A nanobody against the bacterial protein RdgC

The target is RdgC, a bacterial recombination-associated protein. The site combines a strand surface, including its Phe70, Ile72, Ile133 and Glu135, with loops carrying Ala53, Ile54, His67 and Phe148; these numbers follow the sequence below.

Target sequence: MTKLLKGTITRTIFKPDKNPKNISDIRESLERFAFKKIDPMDIRDESTGWVDAIMSFDSKNYSSLMHDRFMIFALRTDKFSFSASQIRPHLEEAEHVFKIENNLDYIAAQQRKEIKEQVIKKLKMNSIPKVTITEVAWDMESNLVHLFSQSSQVVVRFTDIFEKTFEVNLETIELYDSMKQIKGTGRIEPVFGKIWSVQ

Starting nanobody: DVQLQESGGGLVQAGGSLRLSCAASGSDIGSAGVGWWRQAPGKEREFVARIFLVGIIILADSVKGRFTISIDSAENTLALQMNRLKPEDTAVYYCFARRGQEYWGQGTQVTVSS

In silico complex, binder last:
Amino acid sequence: MTKLLKGTITRTIFKPDKNPKNISDIRESLERFAFKKIDPMDIRDESTGWVDAIMSFDSKNYSSLMHDRFMIFALRTDKFSFSASQIRPHLEEAEHVFKIENNLDYIAAQQRKEIKEQVIKKLKMNSIPKVTITEVAWDMESNLVHLFSQSSQVVVRFTDIFEKTFEVNLETIELYDSMKQIKGTGRIEPVFGKIWSVQ
Amino acid sequence: DVQLQESGGGLVQAGGSLRLSCAASGSDIGSAGVGWWRQAPGKEREFVARIFLVGIIILADSVKGRFTISIDSAENTLALQMNRLKPEDTAVYYCFARRGQEYWGQGTQVTVSS
């Protein structure tokens, strides 16, 4: 039995410029752009990709993908972020050790940069990234895509990877409270929190 | 931040019923993806039931037809009604919410005796 969620749920709605593909092609496309964990030795500090909406560690099977008229999956982003106060003690120690080991009075700018990079890699090896997981629901009847976030960072990451994954262009759809009839033109009258089919 | 508190666990005979409840504070539970997971001794945590943000409900195959998941908006609680309980349902049950980040309750023990 389906249970209704109460209230307004924060989301951004998009319309792709192409009709949806079959479930097999969608699953294959998601796998091509699947989430991959960050290698701590990599210079990148974040990774974004697709995961199963229930099993957030699963980027291959998508056992919970199709439900009624919806394709449901998730966007996962793992990100490392270190403040100056987190870096400074380790950087000061590493620079001190480098001077002693090399019998130096100062460190050249290039060497300082390299030392900092190694400190950051070491911090990554001993840290857990911040994990953000955003649900996506693609209504296959209306061809509207619901991203359950309004965060500008999430929206930018989502649109970039979704357009690449499915080879489409997305248009953001505004949601309105009920509005008066528009004279002389046919338009969609979207109901807040509900979806219309465009005729 | 969302804080979750489970209740309603206990000891029950096989074939019996229990109703688990999860109270949310710090957020409206109806505005998050919510669900239940469980972990039996020596096993990995496994999925039980979920309500997606579009309102669709998914249950694990092992509990379909026996368990029902619901939200009580007035009490801001997530519920799991468990009927026809089996010894295999013995586990710690965790309330789960997702709103960008994932939040977990501390768990409540359910023990089903034969």

Both chains are numbered sequentially, without an antibody numbering scheme. All structures and binding effects here are computed predictions, and none was measured. Each candidate is made from the running best and compared with it.

The first candidate changes the binder's Gly55 to Phe in CDR2, where the glycine only grazes target Leu5. The mutation is predicted to impair binding. The new ring rests on target Phe70, but the binder shifts and its Phe52 leaves target Ala53 and Ile54. The added contact apparently does not repay the disturbance.

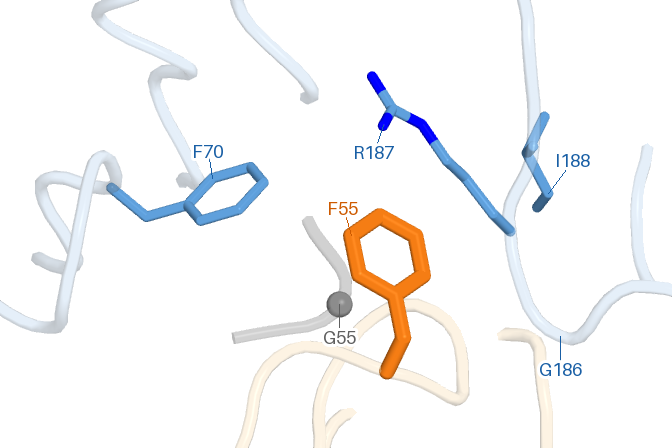
Gly55 to Phe near target Phe70, with the old side chain in gray, the new one in orange and target residues in blue. Throughout, dashed lines are the polar contacts of just the one model drawn; a bond that most other predictions lack is treated as absent in the text.

Changing the same lightly touching Gly55 to Asp is predicted to be harmful. The aspartate finds no lasting partner, binder Phe52 loses the same contacts, and framework Trp37 leaves target Met55. Similar losses with such different side chains suggest that the loop depends on glycine's small size or backbone freedom.

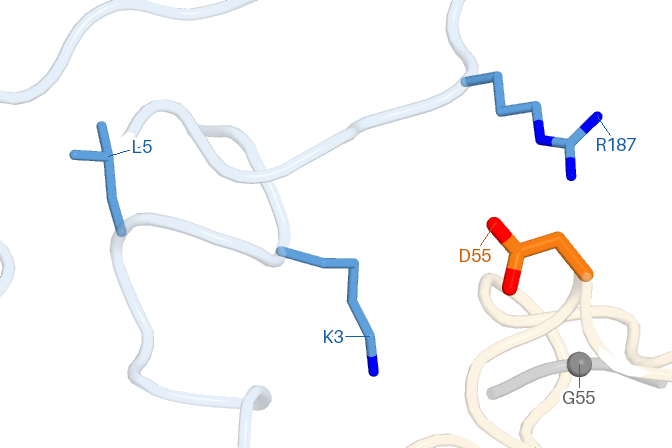
Gly55 to Asp, with target Lys3, Leu5 and Arg187.

In CDR3, the binder's Gly100 forms a backbone-to-backbone hydrogen bond with target Ile133. Mutating Gly100 to Leu is predicted to impair binding severely. The complex can no longer be modelled with confidence, perhaps because so close an approach of two backbones leaves little room for a side chain.

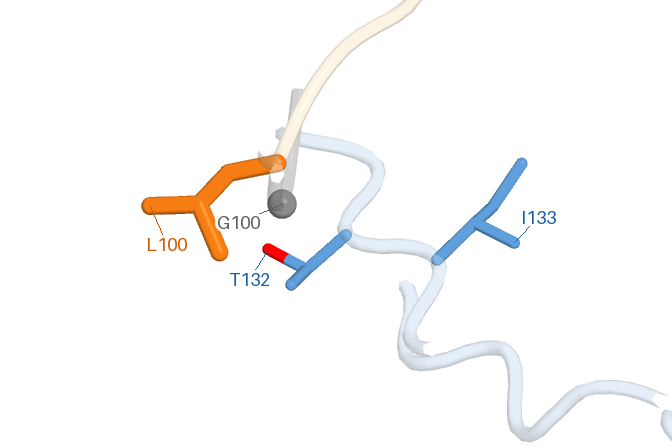
Gly100 to Leu, with target Thr132 and Ile133.

The next candidate changes Leu53 to Ile in the binder's CDR2. The leucine lies against target Ile9, Glu135 and Phe148, and its backbone hydrogen-bonds to Glu135. The prediction is that binding suffers. Isoleucine keeps only Phe148, although binder Arg98 gains a salt bridge to Glu135 as the pose moves. Branching nearer the backbone probably fits this spot less well.

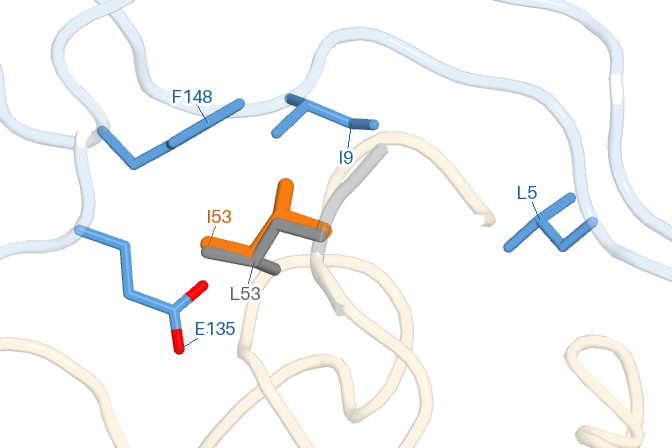
Leu53 to Ile, with target Ile9, Glu135 and Phe148.

The binder's Glu102, in CDR3, rests against target Ile133. Changing Glu102 to Leu is predicted to be very harmful, and no reliable binding arrangement emerges. Leucine might seem a natural partner for isoleucine, so the starting contact does not explain the result; the glutamate's polar end may matter.

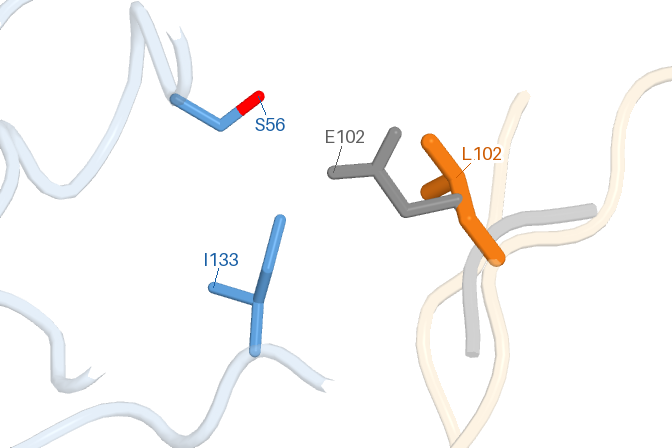
Glu102 to Leu, overlaid on the earlier pose, with target Ser56 and Ile133.

Two binder mutations come together next, Asp28 to Ser in CDR1 and Arg98 to Tyr in CDR3. Asp28 has no stable target contact, while Arg98 hydrogen-bonds to the backbone of target Ala53 and leans on Ile133. The pair is predicted to impair binding greatly, leaving the binder's placement uncertain. Loss of the arginine's bond is a plausible cause, but neither mutation is tested alone.

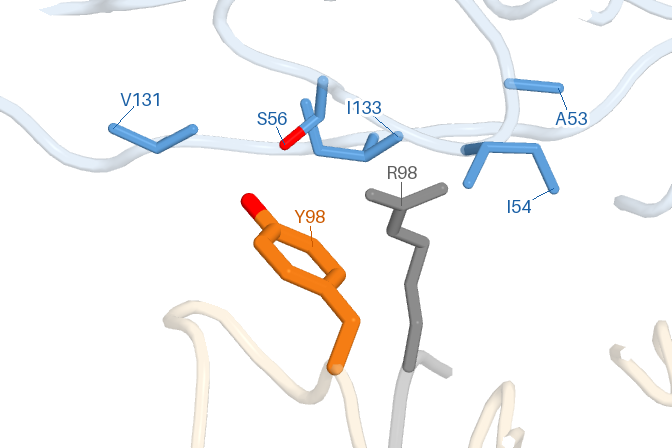
Arg98 to Tyr, with target Ala53, Ile54 and Ile133.

Another candidate pairs Gly30 to Ser, in CDR1, with Leu53 to Thr. The binder's glycine brushes target Leu5 and Ile9, and its leucine holds Ile9, Glu135 and Phe148. Together the mutations are predicted to be harmful. Serine makes no persistent contact, threonine only skims target Arg11 and Phe148, and the pose shifts. Threonine branches early, like isoleucine, which fits a preference for leucine's shape, though the serine may contribute.

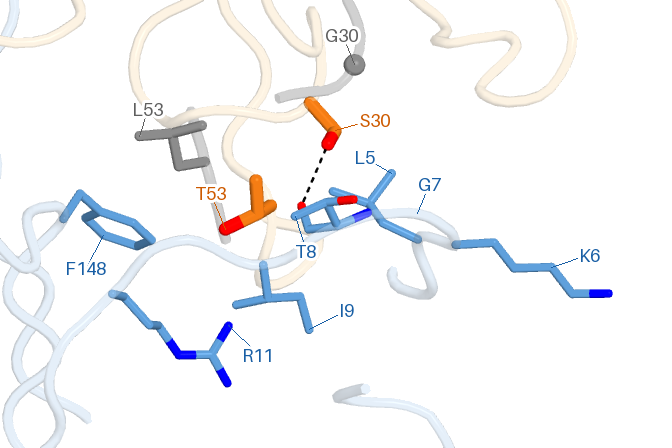
Leu53 to Thr and Gly30 to Ser, with target Leu5, Ile9, Arg11 and Phe148.

The binder's Gly100, backbone partner of target Ile133, is next changed to Ser. This is predicted to impair binding, though less than leucine does. The hydrogen bond disappears, and serine makes only glancing contact with target Thr132 and Ile133. Even a small side chain seems to upset the backbone pairing.

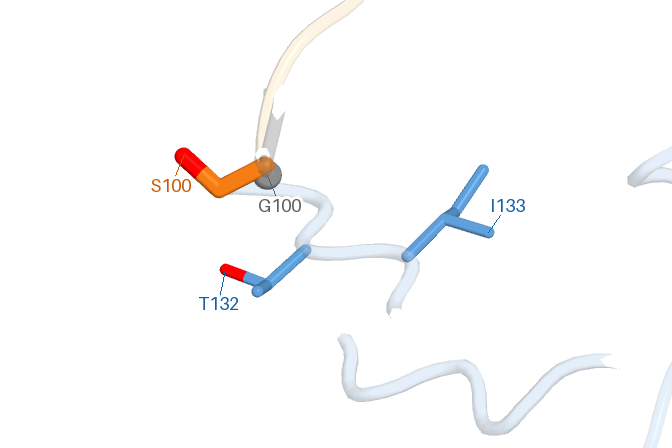
Gly100 to Ser, with target Thr132 and Ile133.

Mutating binder Gly55 to Ile places a branched side chain where the glycine grazes target Leu5. The predicted effect is harmful. Isoleucine reaches target Phe70, but the binder moves, its Trp37 losing target Met55 and its Phe52 losing Ala53 and Ile54. Again the loop seems to accept a side chain only at its neighbors' expense.

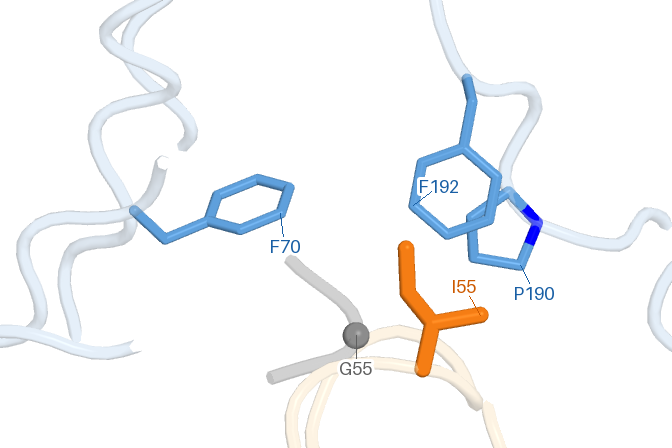
Gly55 to Ile, with the old binder overlaid on the new pose, near target Phe70, Pro190 and Phe192.

The next candidate combines Ala32 to Leu in CDR1 with Ile56 to Val in CDR2. The binder's alanine has no regular target contact, and its isoleucine sits against target His67 and Phe70. The pair is predicted to improve binding and becomes the running best. Leu32 also makes no steady contact, while Val56 keeps both partners and adds target Ile72. As the pose adjusts, binder Arg98 gains a salt bridge to target Glu135, and binder Leu53 loses its backbone bond to that residue. The smaller valine may settle more easily, or Leu32 may support the loops; the credit cannot be divided.

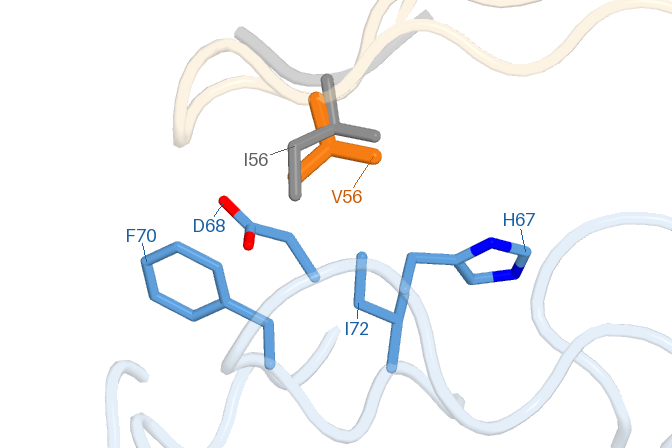
Ile56 to Val, with target His67, Phe70 and Ile72.

On this background, binder Ile58, which touches target Ile54 and His67 from CDR2, is changed to Tyr. The mutation is predicted to be helpful and is carried forward in the new running best. Tyrosine retains both partners and extends to target Ser64. The binder shifts, so that its Phe52 meets target His67 and its Leu53 regains the bond to Glu135, while a few contacts lapse, including Val56 with target Ile72. A broad ring with a polar tip probably suits this partly greasy, partly polar patch.

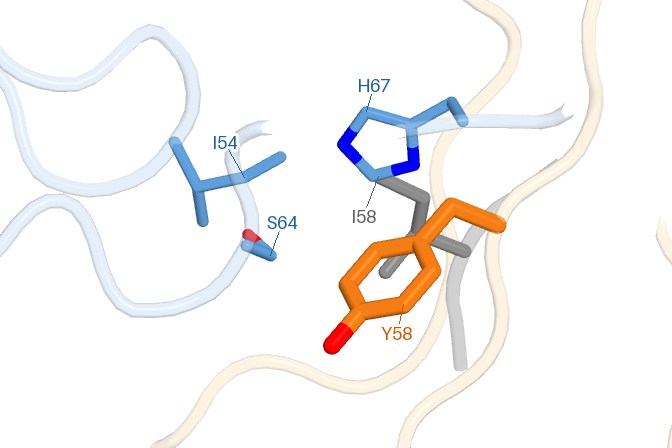
Ile58 to Tyr, with target Ile54, Ser64 and His67.

A further candidate changes binder Val54 to Gly and returns Tyr58 to Ile. The valine now nestles against target Phe70, Ala137 and Phe148, and the tyrosine against Ile54, Ser64 and His67. Binding is predicted to be strongly impaired, with no dependable model of the complex. Because the previous running best has Ile58 and differs only at position 54, losing the valine's hydrophobic packing is probably the larger problem.

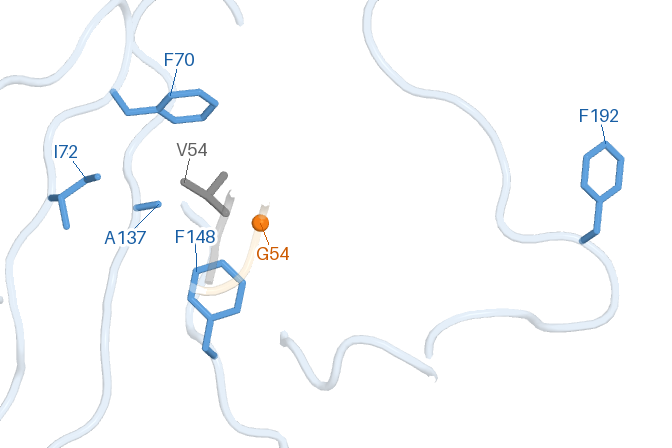
Val54 to Gly, with target Phe70, Ala137 and Phe148.

The binder's Phe52, in CDR2, lies among target Ile54, His67, Ile72 and Glu135. Changing Phe52 to Tyr adds a single hydroxyl and is predicted to be very harmful. Tyrosine hydrogen-bonds to His67 and keeps the other contacts except Glu135. The hydroxyl may be costly to bury or may displace the ring, so a new hydrogen bond need not be a gain.

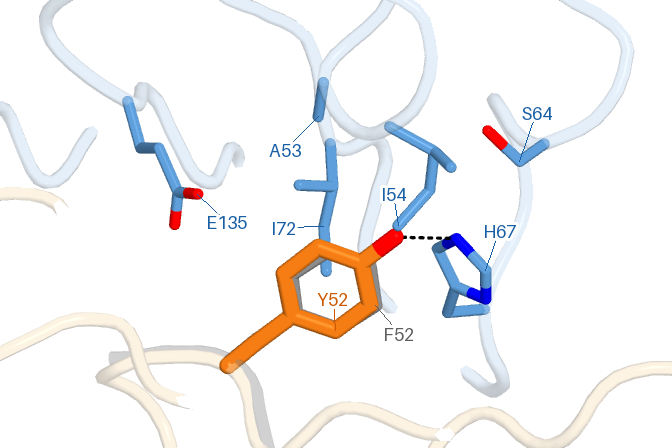
Phe52 to Tyr, with target Ile54, His67, Ile72 and Glu135.

Next, Arg50 to Glu is combined with Tyr58 to Phe in the binder's CDR2. The arginine forms a salt bridge with target Glu135, hydrogen-bonds to the Ala53 backbone and touches Ile54; the tyrosine covers Ile54, Ser64 and His67. The candidate is predicted to impair binding severely, and its position on the target is unresolved. Glutamate would be expected to repel Glu135, although the missing tyrosine hydroxyl may also count.

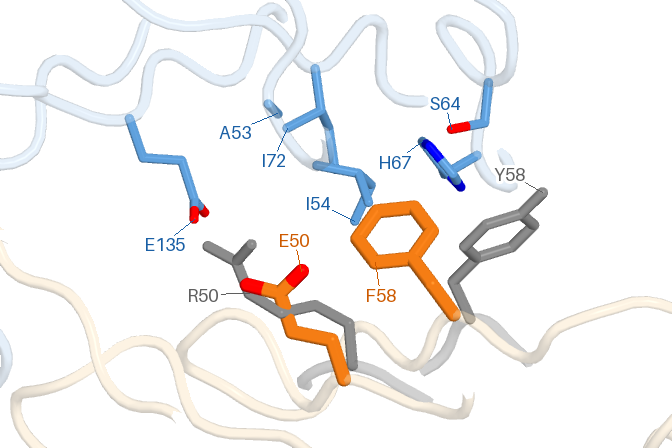
Arg50 to Glu and Tyr58 to Phe, overlaid on the earlier pose, with target Ala53, Ile54, His67 and Glu135.

In CDR1, binder Ser31 lightly touches target Ile9. Mutating Ser31 to Asn is predicted to be harmless but no real gain, and it is not kept. The pose moves, yet asparagine makes the same faint contact, suggesting that this peripheral position contributes little.

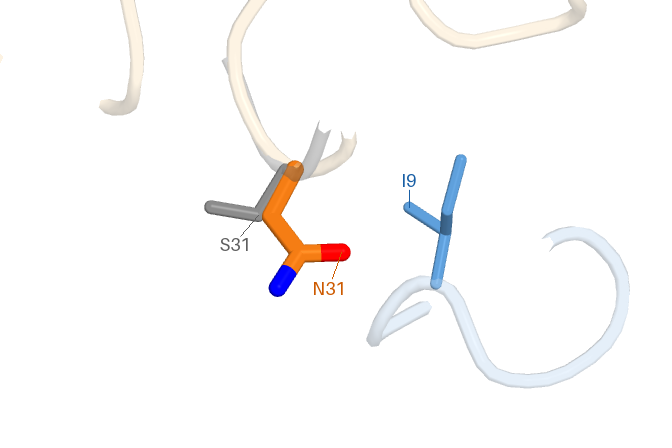
Ser31 to Asn, with target Ile9.

The binder's Gly55, which has no consistent target contact in the running best, is changed to Asn. This is predicted to be very harmful, and no trustworthy pose results. With no contact to lose, the likely explanation again lies in the loop shape that glycine allows.

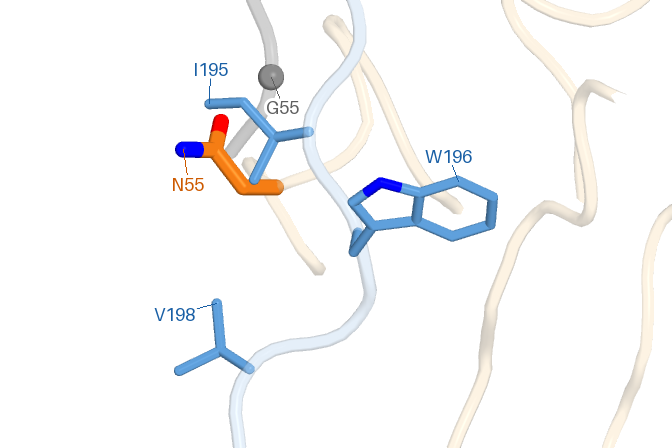
Gly55 to Asn, overlaid on the earlier pose, with target Ile195, Trp196 and Val198.

The best design overall carries Ala32 to Leu, Ile56 to Val and Ile58 to Tyr. It is predicted to bind far better than the starting nanobody, and its interface is modelled with confidence.

Final sequence: DVQLQESGGGLVQAGGSLRLSCAASGSDIGSLGVGWWRQAPGKEREFVARIFLVGVIYLADSVKGRFTISIDSAENTLALQMNRLKPEDTAVYYCFARRGQEYWGQGTQVTVSS

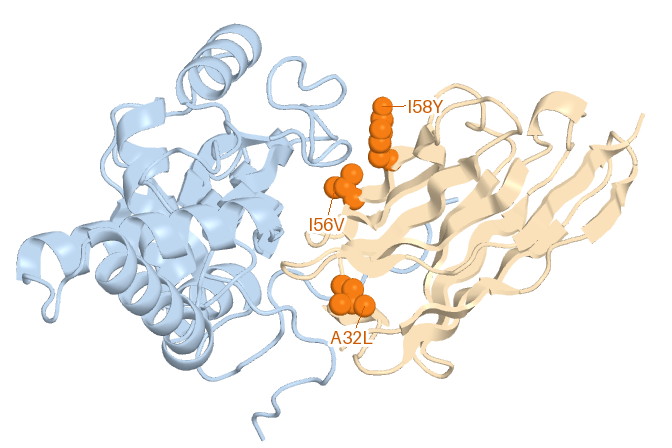
The final complex, with the target in pale blue, the binder in pale orange and the changed side chains as orange spheres.

The predictions favor a binder whose CDR2 presents well-fitted hydrophobic side chains: Phe52 between target Ile54 and Ile72, Leu53 against Ile9 and Phe148, and Val54 against Phe70 and Ala137. They favor Tyr58 over the target's Ile54, Ser64 and His67, and Val56 beside its Phe70, though the valine's benefit is known only together with Leu32. Framework Trp37 and Phe47, never varied, also cover target Ile54.

Around this core, the favored design keeps Arg50 for the charge of target Glu135, both Arg50 and Arg98 for the backbone of target Ala53, and Glu102, which in the final model hydrogen-bonds to target Ser56. It keeps glycine at binder positions 55 and 100, apparently for loop shape and for backbone pairing with target Ile133. The predictions argue against side chains at those two positions, a hydroxyl on binder Phe52, early branching at 53, stripping the side chain from 54, leucine at 102 and, less certainly, replacing either arginine.